Nanobody variants against the Erwinia acetyltransferase YafP

Target sequence: MEMIIRRYLPADFPQVIAVFRRAIRSISARDYSQQQTDAWSQADPDELRRRLDSSDVWVASHDNIIAGFTNLEAGGYLDLLFTDPEYQRNGVATLLLDKLERAAIEKGLTHIMTEASITAKPFFMQRGYQLVEQQSVVVRGQEFINFRMRKPLLSLG

Starting nanobody: QVQLQESGGGLVQPGGSLRLSCSASGSSISDYTVGWYRQALGKQRELVANIGANGITYYIDSVKGRFTISRDNAKNMVYLQMNSLKPEDTAVYFCNARKSGLFFFYETEDYWGQGTQVTVSS

Predicted structure:
């Protein structure tokens, strides 16, 4: 059985938003309160769809089940990277990030910017993203700390 | 904790085959996701193939049908069978073992081998 990384299609949206919500609900209380994860997981479907429709989006698919997704906005901004807890120990986040970074290099981008959650920060740091600043954002009445991070990309020469 | 050593690289003619091995020591890799990466001179390191703890595989498009990743957890080994080799496959090949942290199942334990050279010359 083979996993594939492919471009997102609008028909994927029901699975994508379900993955988004399951991933957030699986967060340990160590990083976020229940109130925070409830607020974050209640994303407006129309807003999420618009964010996906306006960017380059990839999904990880196994046996027609979406295992994760990520997107790259114009200019090199990584907006979303989420994986389904049912696919743990398959490296889905790394596969998606590697695909996104390859696409960024092919587009001639010199760096990638992202805003990492507390939970995702170590993952990005391990992969060469450097902290630019810590910031606070409000999502549906709950305050979140996130981290602006930047990764320089090797030019093609 | 986990140490990785690649072997099996070498010089081969186009159309030839090589089998790379990744030997793990220090701890079992049975719970790890293992990938093969390659880096050509002056280029970004790139993923080539990946195998999850449950045996689910992934390949980049340029190697599909030519390369096969496999694992033998009893021997603490991961392999990359490379067939129909092309000059553009020339690179240093690295083995990487990753394990998820506690949250969002992001991979936060990350170990690399030293690499093995593969050269495909016409």
């Amino acid at each position: 059985m083979e996993m594939i990384i492919r471009r997102y299609l609008p028909a994927d949206f029901p699975q994508v938003i379900a993955v988004f919500r399951r991933a957030i609900r699986s967060i340990s209380a160590r990083d976020y309160s229940q109130q925070q994860t409830d607020a974050w997981s209640q994303a407006d479907p129309d807003e999420l769809r618009r964010r996906l429709d306006s960017s380059d989006v990839w999904v990880a698919s196994h046996d027609n089940i979406i295992a994760g997704f990520t997107n790259l906005e114009a200019g090199g901004y990584l907006d979303l990277l989420f994986t389904d807890p049912e696919y743990q120990r398959n490296g889905v986040a790394t596969l998606l990030l590697d695909k996104l970074e390859r696409a960024a290099i092919e587009k001639g981008l010199t760096h990638i910017m992202t805003e990492a959650s507390i939970t995702a920060k170590p993952f990005f740091m391990q992969r060469g993203y450097q902290l630019v600043e810590q910031q606070s954002v409000v999502v549906r009445g709950q305050e979140f700390i996130n981290f602006r991070m930047r990764k320089p990309l090797l030019s093609l020469g | 904790q986990v140490q990785l050593q690649e072997s099996g690289g070498g010089l081969v003619q186009p159309g030839g085959s090589l089998r790379l091995s990744c030997s793990a020591s220090g701890s079992s890799i049975s719970d790890y996701t293992v990938g093969w990466y390659r880096q050509a001179l002056g280029k970004q390191r790139e993923l080539v193939a990946n195998i999850g703890a449950n045996g689910i595989t992934y390949y980049i498009d340029s190697v599909k049908g030519r390369f096969t990743i496999s694992r033998d957890n009893a021997k603490n080994m991961v392999y990359l069978q490379m067939n129909s080799l092309k000059p553009e496959d020339t690179a240093v090949y690295f083995c990487n073992a990753r394990k998820s942290g506690l949250f969002f199942f992001y991979e936060t334990e990350d170990y690399w081998g030293q690499g093995t050279q593969v050269t495909v010359s016409s």

The site centred on the target's loop from D84 to G91 and the following helix, which carries T94 and L95. The nanobody's CDR1 and CDR2 met that loop, CDR2 also lay along the target's N-terminal segment, and CDR3 reached towards L81 and the helix running from T119 to R127. Residues are numbered sequentially along each chain, without an antibody numbering scheme. All structures and outcomes here were computed, and none was confirmed by experiment.

1. The edit was G to K at position 52, in CDR2, and the predicted hold on the target was looser than the starting sequence's. The binder's G52 had only grazed the target's R89 and N90, and with lysine there was no reliable pose. A long, positive side chain may have had little room beside that loop. The parent sequence was retained.

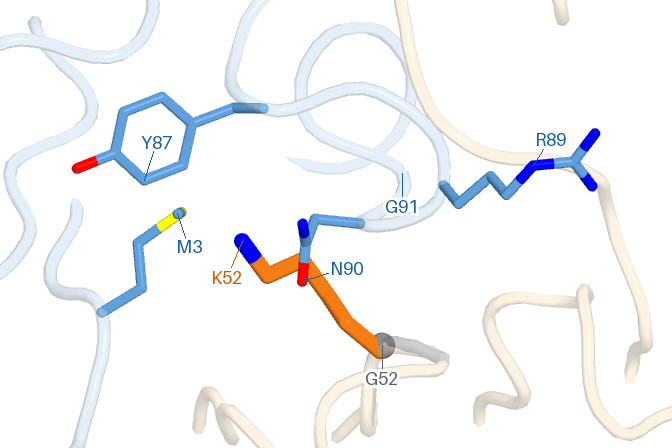
G to K at position 52, with the variant laid onto the earlier pose near the target's R89, N90 and G91, showing the old side chain in gray, the new in orange and target residues in blue. Here and below, any dashes link polar atoms that lie close in one sampled model; the text goes by what most predictions agree on, which may be fewer bonds.

2. A to R at position 53, also in CDR2, yielded a binder predicted to grip less firmly than the parent sequence. The binder's A53 had made a main-chain hydrogen bond with the backbone of the target's R89, whereas the variant could not be placed with confidence. Bulk or repulsion between the arginines could explain that. The edit was dropped.

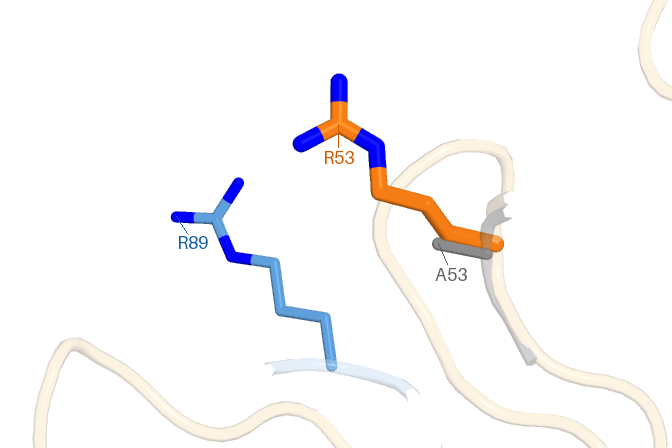
A to R at position 53, beside the target's R89.

3. For the variant with I to A at position 56 and T to I at position 57, both in CDR2, expected binding was weaker than the parent's. The binder's I56 had rested against the target's M3 and H62, while T57 paired backbones with M3. No dependable pose emerged. Alanine offers less hydrophobic surface, a plausible cost, but the effects could not be separated and neither edit was kept.

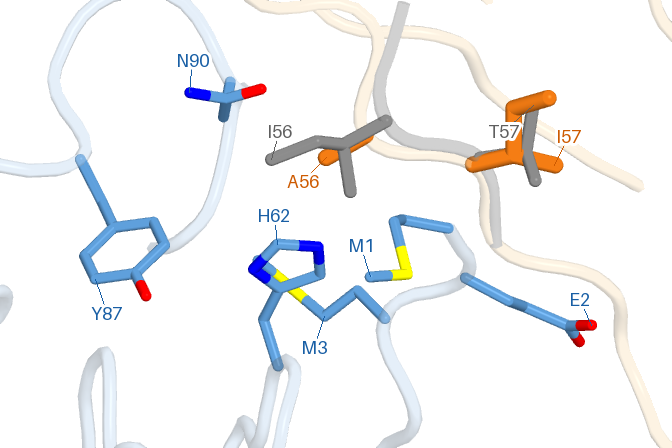
I to A at position 56 and T to I at position 57, laid onto the earlier pose near the target's M3 and H62.

4. Judged against the parent sequence, T to S at position 33 in CDR1 with N to K at position 54 in CDR2 conferred improved predicted binding. The binder's T33 had hydrogen-bonded to the target backbone from R89 to G91; serine merely lay against N90. N54 had brushed that same target residue, and lysine found no lasting partner. In CDR3, F105 shifted from the target's P85 and Q88 to T83, and E107 lost its bond to G91. These contacts did not explain the gain. Both edits were carried forward.

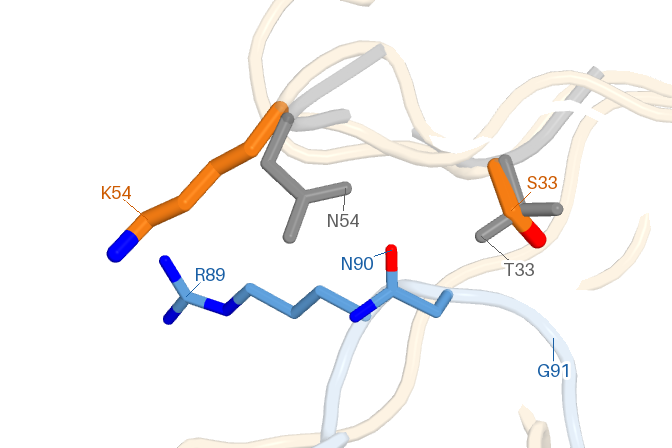
T to S at position 33 and N to K at position 54, with the target's R89, N90 and G91.

5. With L to Y at position 102 and F to L at position 105, both in CDR3, the model suggested more avid binding. The binder's L102 had hardly reached the target's Q88 and R89, but tyrosine, with its ring and hydroxyl, both packed against and hydrogen-bonded to the target's R30. L105 preserved the phenylalanine's contacts with the target's A23 and I27 and its backbone bond to T83, while side-chain packing moved from T83 to P85. Either edit could have helped, and both entered the parent sequence.

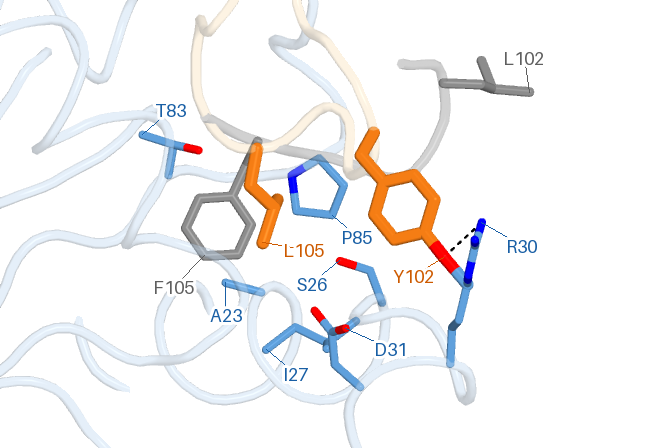
F to L at position 105 and L to Y at position 102, with the target's A23, I27, R30, T83 and P85.

6. The edits were S to H at position 33 and Y to L at position 102, and the computed hold was looser. Histidine spread across the target's R89, N90 and G91, but the restored leucine gave up the R30 interaction. The binder's F104 gained the target's T119, while framework residues Y37 and Q44 lost D98 and I105, respectively. Losing the tyrosine or a shift caused by the larger histidine might have been responsible. Both edits were discarded.

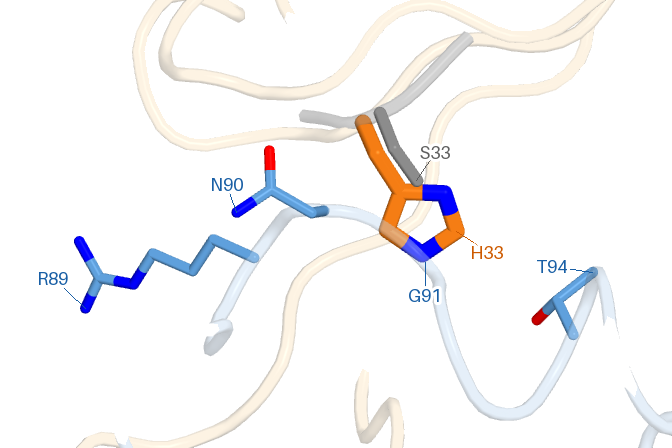
S to H at position 33, with the target's R89, N90, G91 and T94.

7. G to P at position 52 yielded a binder predicted to grip far less firmly than the parent. Glycine's light touch on the target's R89 and N90 gave way to an uncertain pose. Since lysine had also fared poorly, this CDR2 position probably needed glycine's small size or backbone freedom. Glycine stayed.

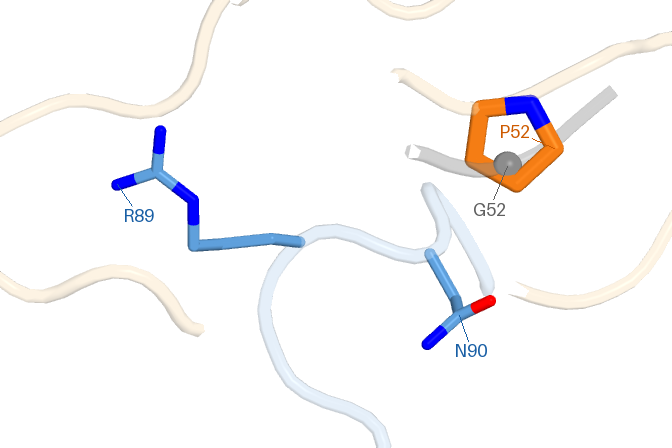
G to P at position 52, beside the target's R89 and N90.

8. For D to Q at position 31 in CDR1 with F to S at position 104 in CDR3, expected binding was stronger than the parent's. The binder's D31 had formed a salt bridge with the target's R89, which glutamine replaced with a hydrogen bond. F104 had leaned on the target's Q88, which serine scarcely reached. Both contacts looked lighter, leaving the improvement unexplained. The pair was adopted.

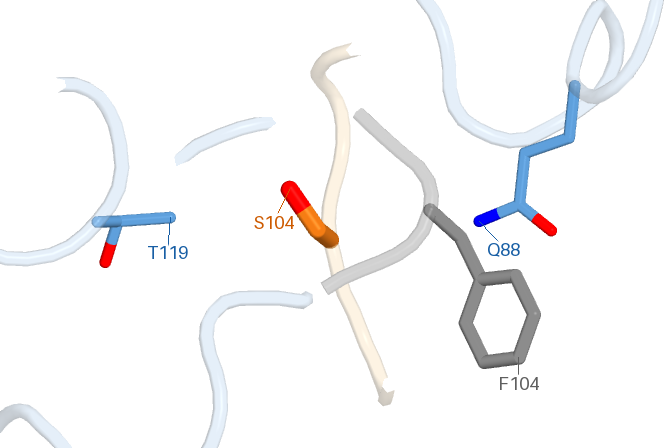
F to S at position 104, with the target's Q88 and T119.

9. Against the parent sequence, I to N at position 56 with E to N at position 107 conferred greatly diminished predicted binding. Besides I56's packing on the target's M3 and H62, the parent had CDR3's E107 lying against G91 and hydrogen-bonding to the side chain and backbone of T94, with its own backbone bonded to R127. The variant had no trustworthy pose. Asparagine is more polar than isoleucine and lacks glutamate's reach and charge, so either edit could have hurt. Neither was retained.

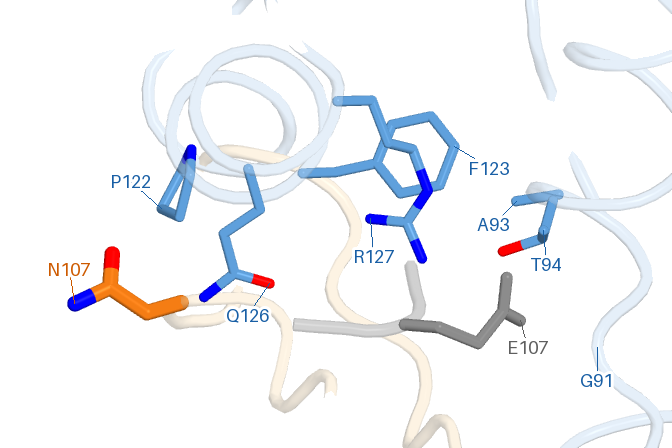
E to N at position 107, laid onto the earlier pose near the target's G91, T94 and R127.

10. With S to T at position 33 and D to H at position 110, at the end of CDR3, the binder was predicted to bind much less avidly. S33 had touched the target's N90 and D110 had formed a salt bridge with R127; the variant's placement was uncertain. Threonine had been compatible with the starting pose, so I suspected the lost negative charge, although no variant isolated it. The parent sequence stood.

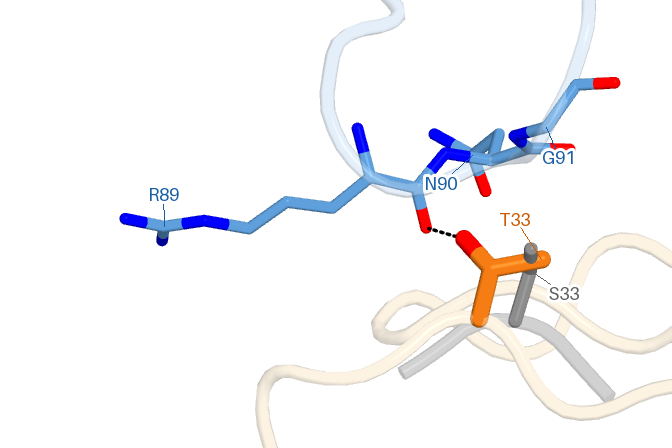
S to T at position 33, with the target's R89, N90 and G91.

11. The edit was F to L at position 103, in CDR3, and the predicted hold was tighter. Phenylalanine had packed against the target's S28, while leucine only skimmed S26 and S28. Over in CDR2, the binder's I56 picked up the target's Y87. Shedding the ring may have let the nanobody seat better, since the local contacts offered no obvious gain. Leucine was carried forward.

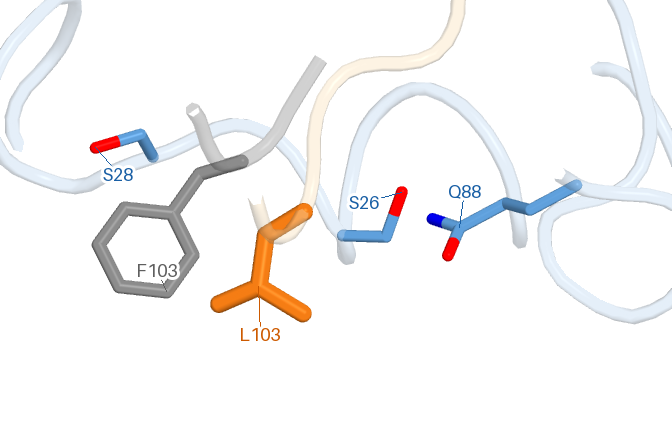
F to L at position 103, with the target's S26, S28 and Q88.

12. I to S at position 56 yielded a binder predicted to grip far less firmly than the parent. Isoleucine had nestled among the target's M3, H62, Y87 and N90, and serine offered only a hydrogen bond to N90. New packing of the binder's Y58 on M3 and E107 on A93 evidently did not compensate. This lone edit pointed to a need for hydrophobic bulk, consistent with the alanine and asparagine variants. Isoleucine stayed.

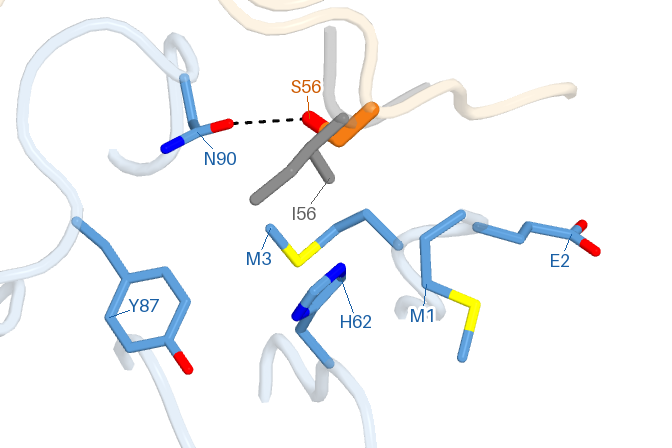
I to S at position 56, with the target's M3, H62, Y87 and N90.

13. For Y to M at position 58 in CDR2 with Y to V at position 106 in CDR3, expected binding was much weaker than the parent's. The binder's Y58 had covered the target's I5 and L95. Y106 had sat among the target's L81, A93, T119, A120 and F123, hydrogen-bonding to the L81 backbone. No convincing pose remained. Valine could hardly have filled that pocket, but the rings were removed together and their contributions stayed unresolved. Both edits were dropped.

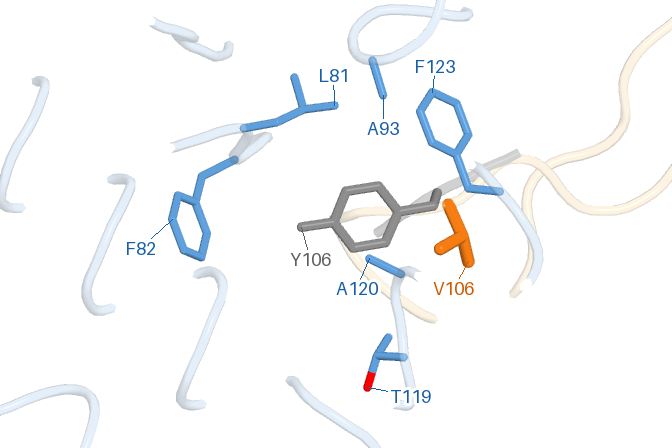
Y to V at position 106, with the target's L81, A93, T119, A120 and F123.

14. Judged against the parent sequence, S to G at position 104 conferred improved predicted binding. Serine had just brushed the target's T119, whereas glycine made a backbone-to-backbone hydrogen bond with R89, perhaps because its flexibility let CDR3 turn towards the loop. The binder's L103 also settled against the target's S26. The gain came despite Q31 losing its hydrogen bond to R89, L105 leaving A23 and Y106 losing its packing on L81. Glycine was kept.

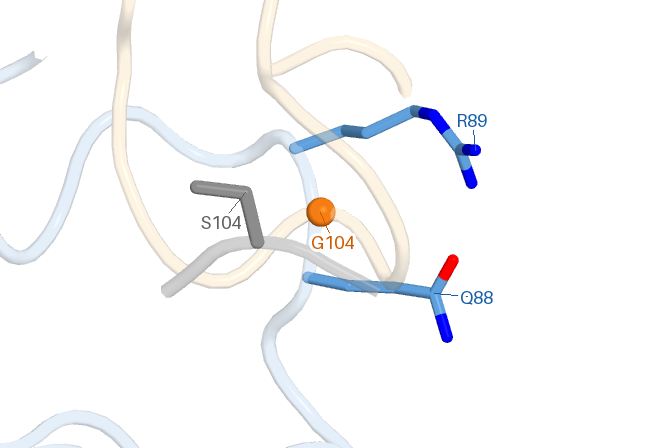
S to G at position 104, with the old binder laid onto the new pose beside the target's Q88 and R89.

15. With N to Y at position 50 and A to L at position 53, both in CDR2, the modelled binder bound much less avidly. Tyrosine packed against the target's G91 and L95 but forfeited asparagine's hydrogen bond to the N90 backbone. Leucine still touched the target's R89, without alanine's main-chain bond. The binder's Q31 and S33 also came off the loop, and Y58 left the target's I4, despite gains at L154, S28 and G91. The extra bulk probably pushed the loops apart. Neither edit was kept.

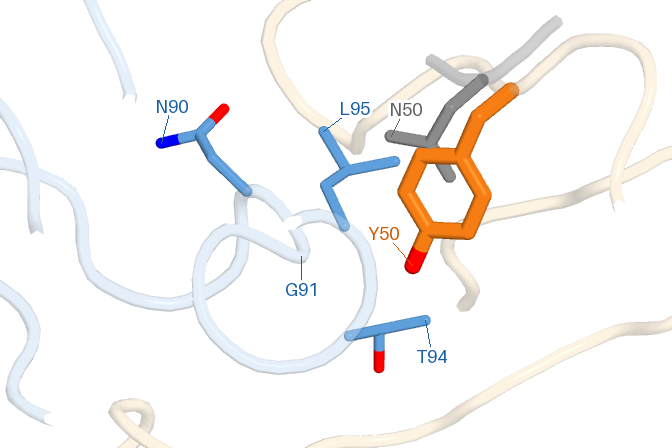
N to Y at position 50, with the target's N90, G91, T94 and L95.

The best design was variant 14, which had a confidently modelled interface and was predicted to bind far better than the start. It carried Q31, S33, K54, Y102, L103, G104 and L105.

Final nanobody: QVQLQESGGGLVQPGGSLRLSCSASGSSISQYSVGWYRQALGKQRELVANIGAKGITYYIDSVKGRFTISRDNAKNMVYLQMNSLKPEDTAVYFCNARKSGYLGLYETEDYWGQGTQVTVSS

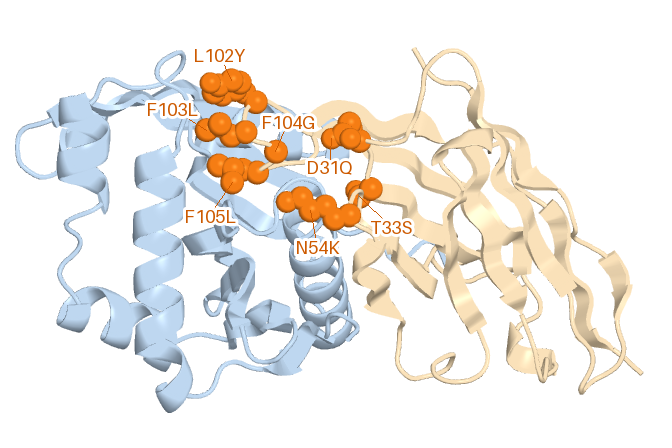
The whole final complex, with the target in pale blue, the binder in pale orange and side chains that differ from the start as orange spheres.

Overall, the predictions favored a close backbone fit to the target's R89 and N90, with glycine at binder positions 52 and 104, a small residue at 53 and a hydrogen-bonding asparagine at 50. They favored hydrophobic bulk at binder position 56, against the target's M3, H62 and Y87, and leucine over phenylalanine at 103. On evidence from paired edits only, they also favored leucine at 105, tyrosines at 58 and 106 for the target's L95 patch and F123 pocket, and acidic residues at 107 and 110 facing T94 and R127. Y102 made no steady contact in the final model, so its role remained uncertain. The changes to avoid, by these predictions, were crowding CDR2 against the target loop, making position 56 small or polar, and stripping away those aromatic and acidic side chains.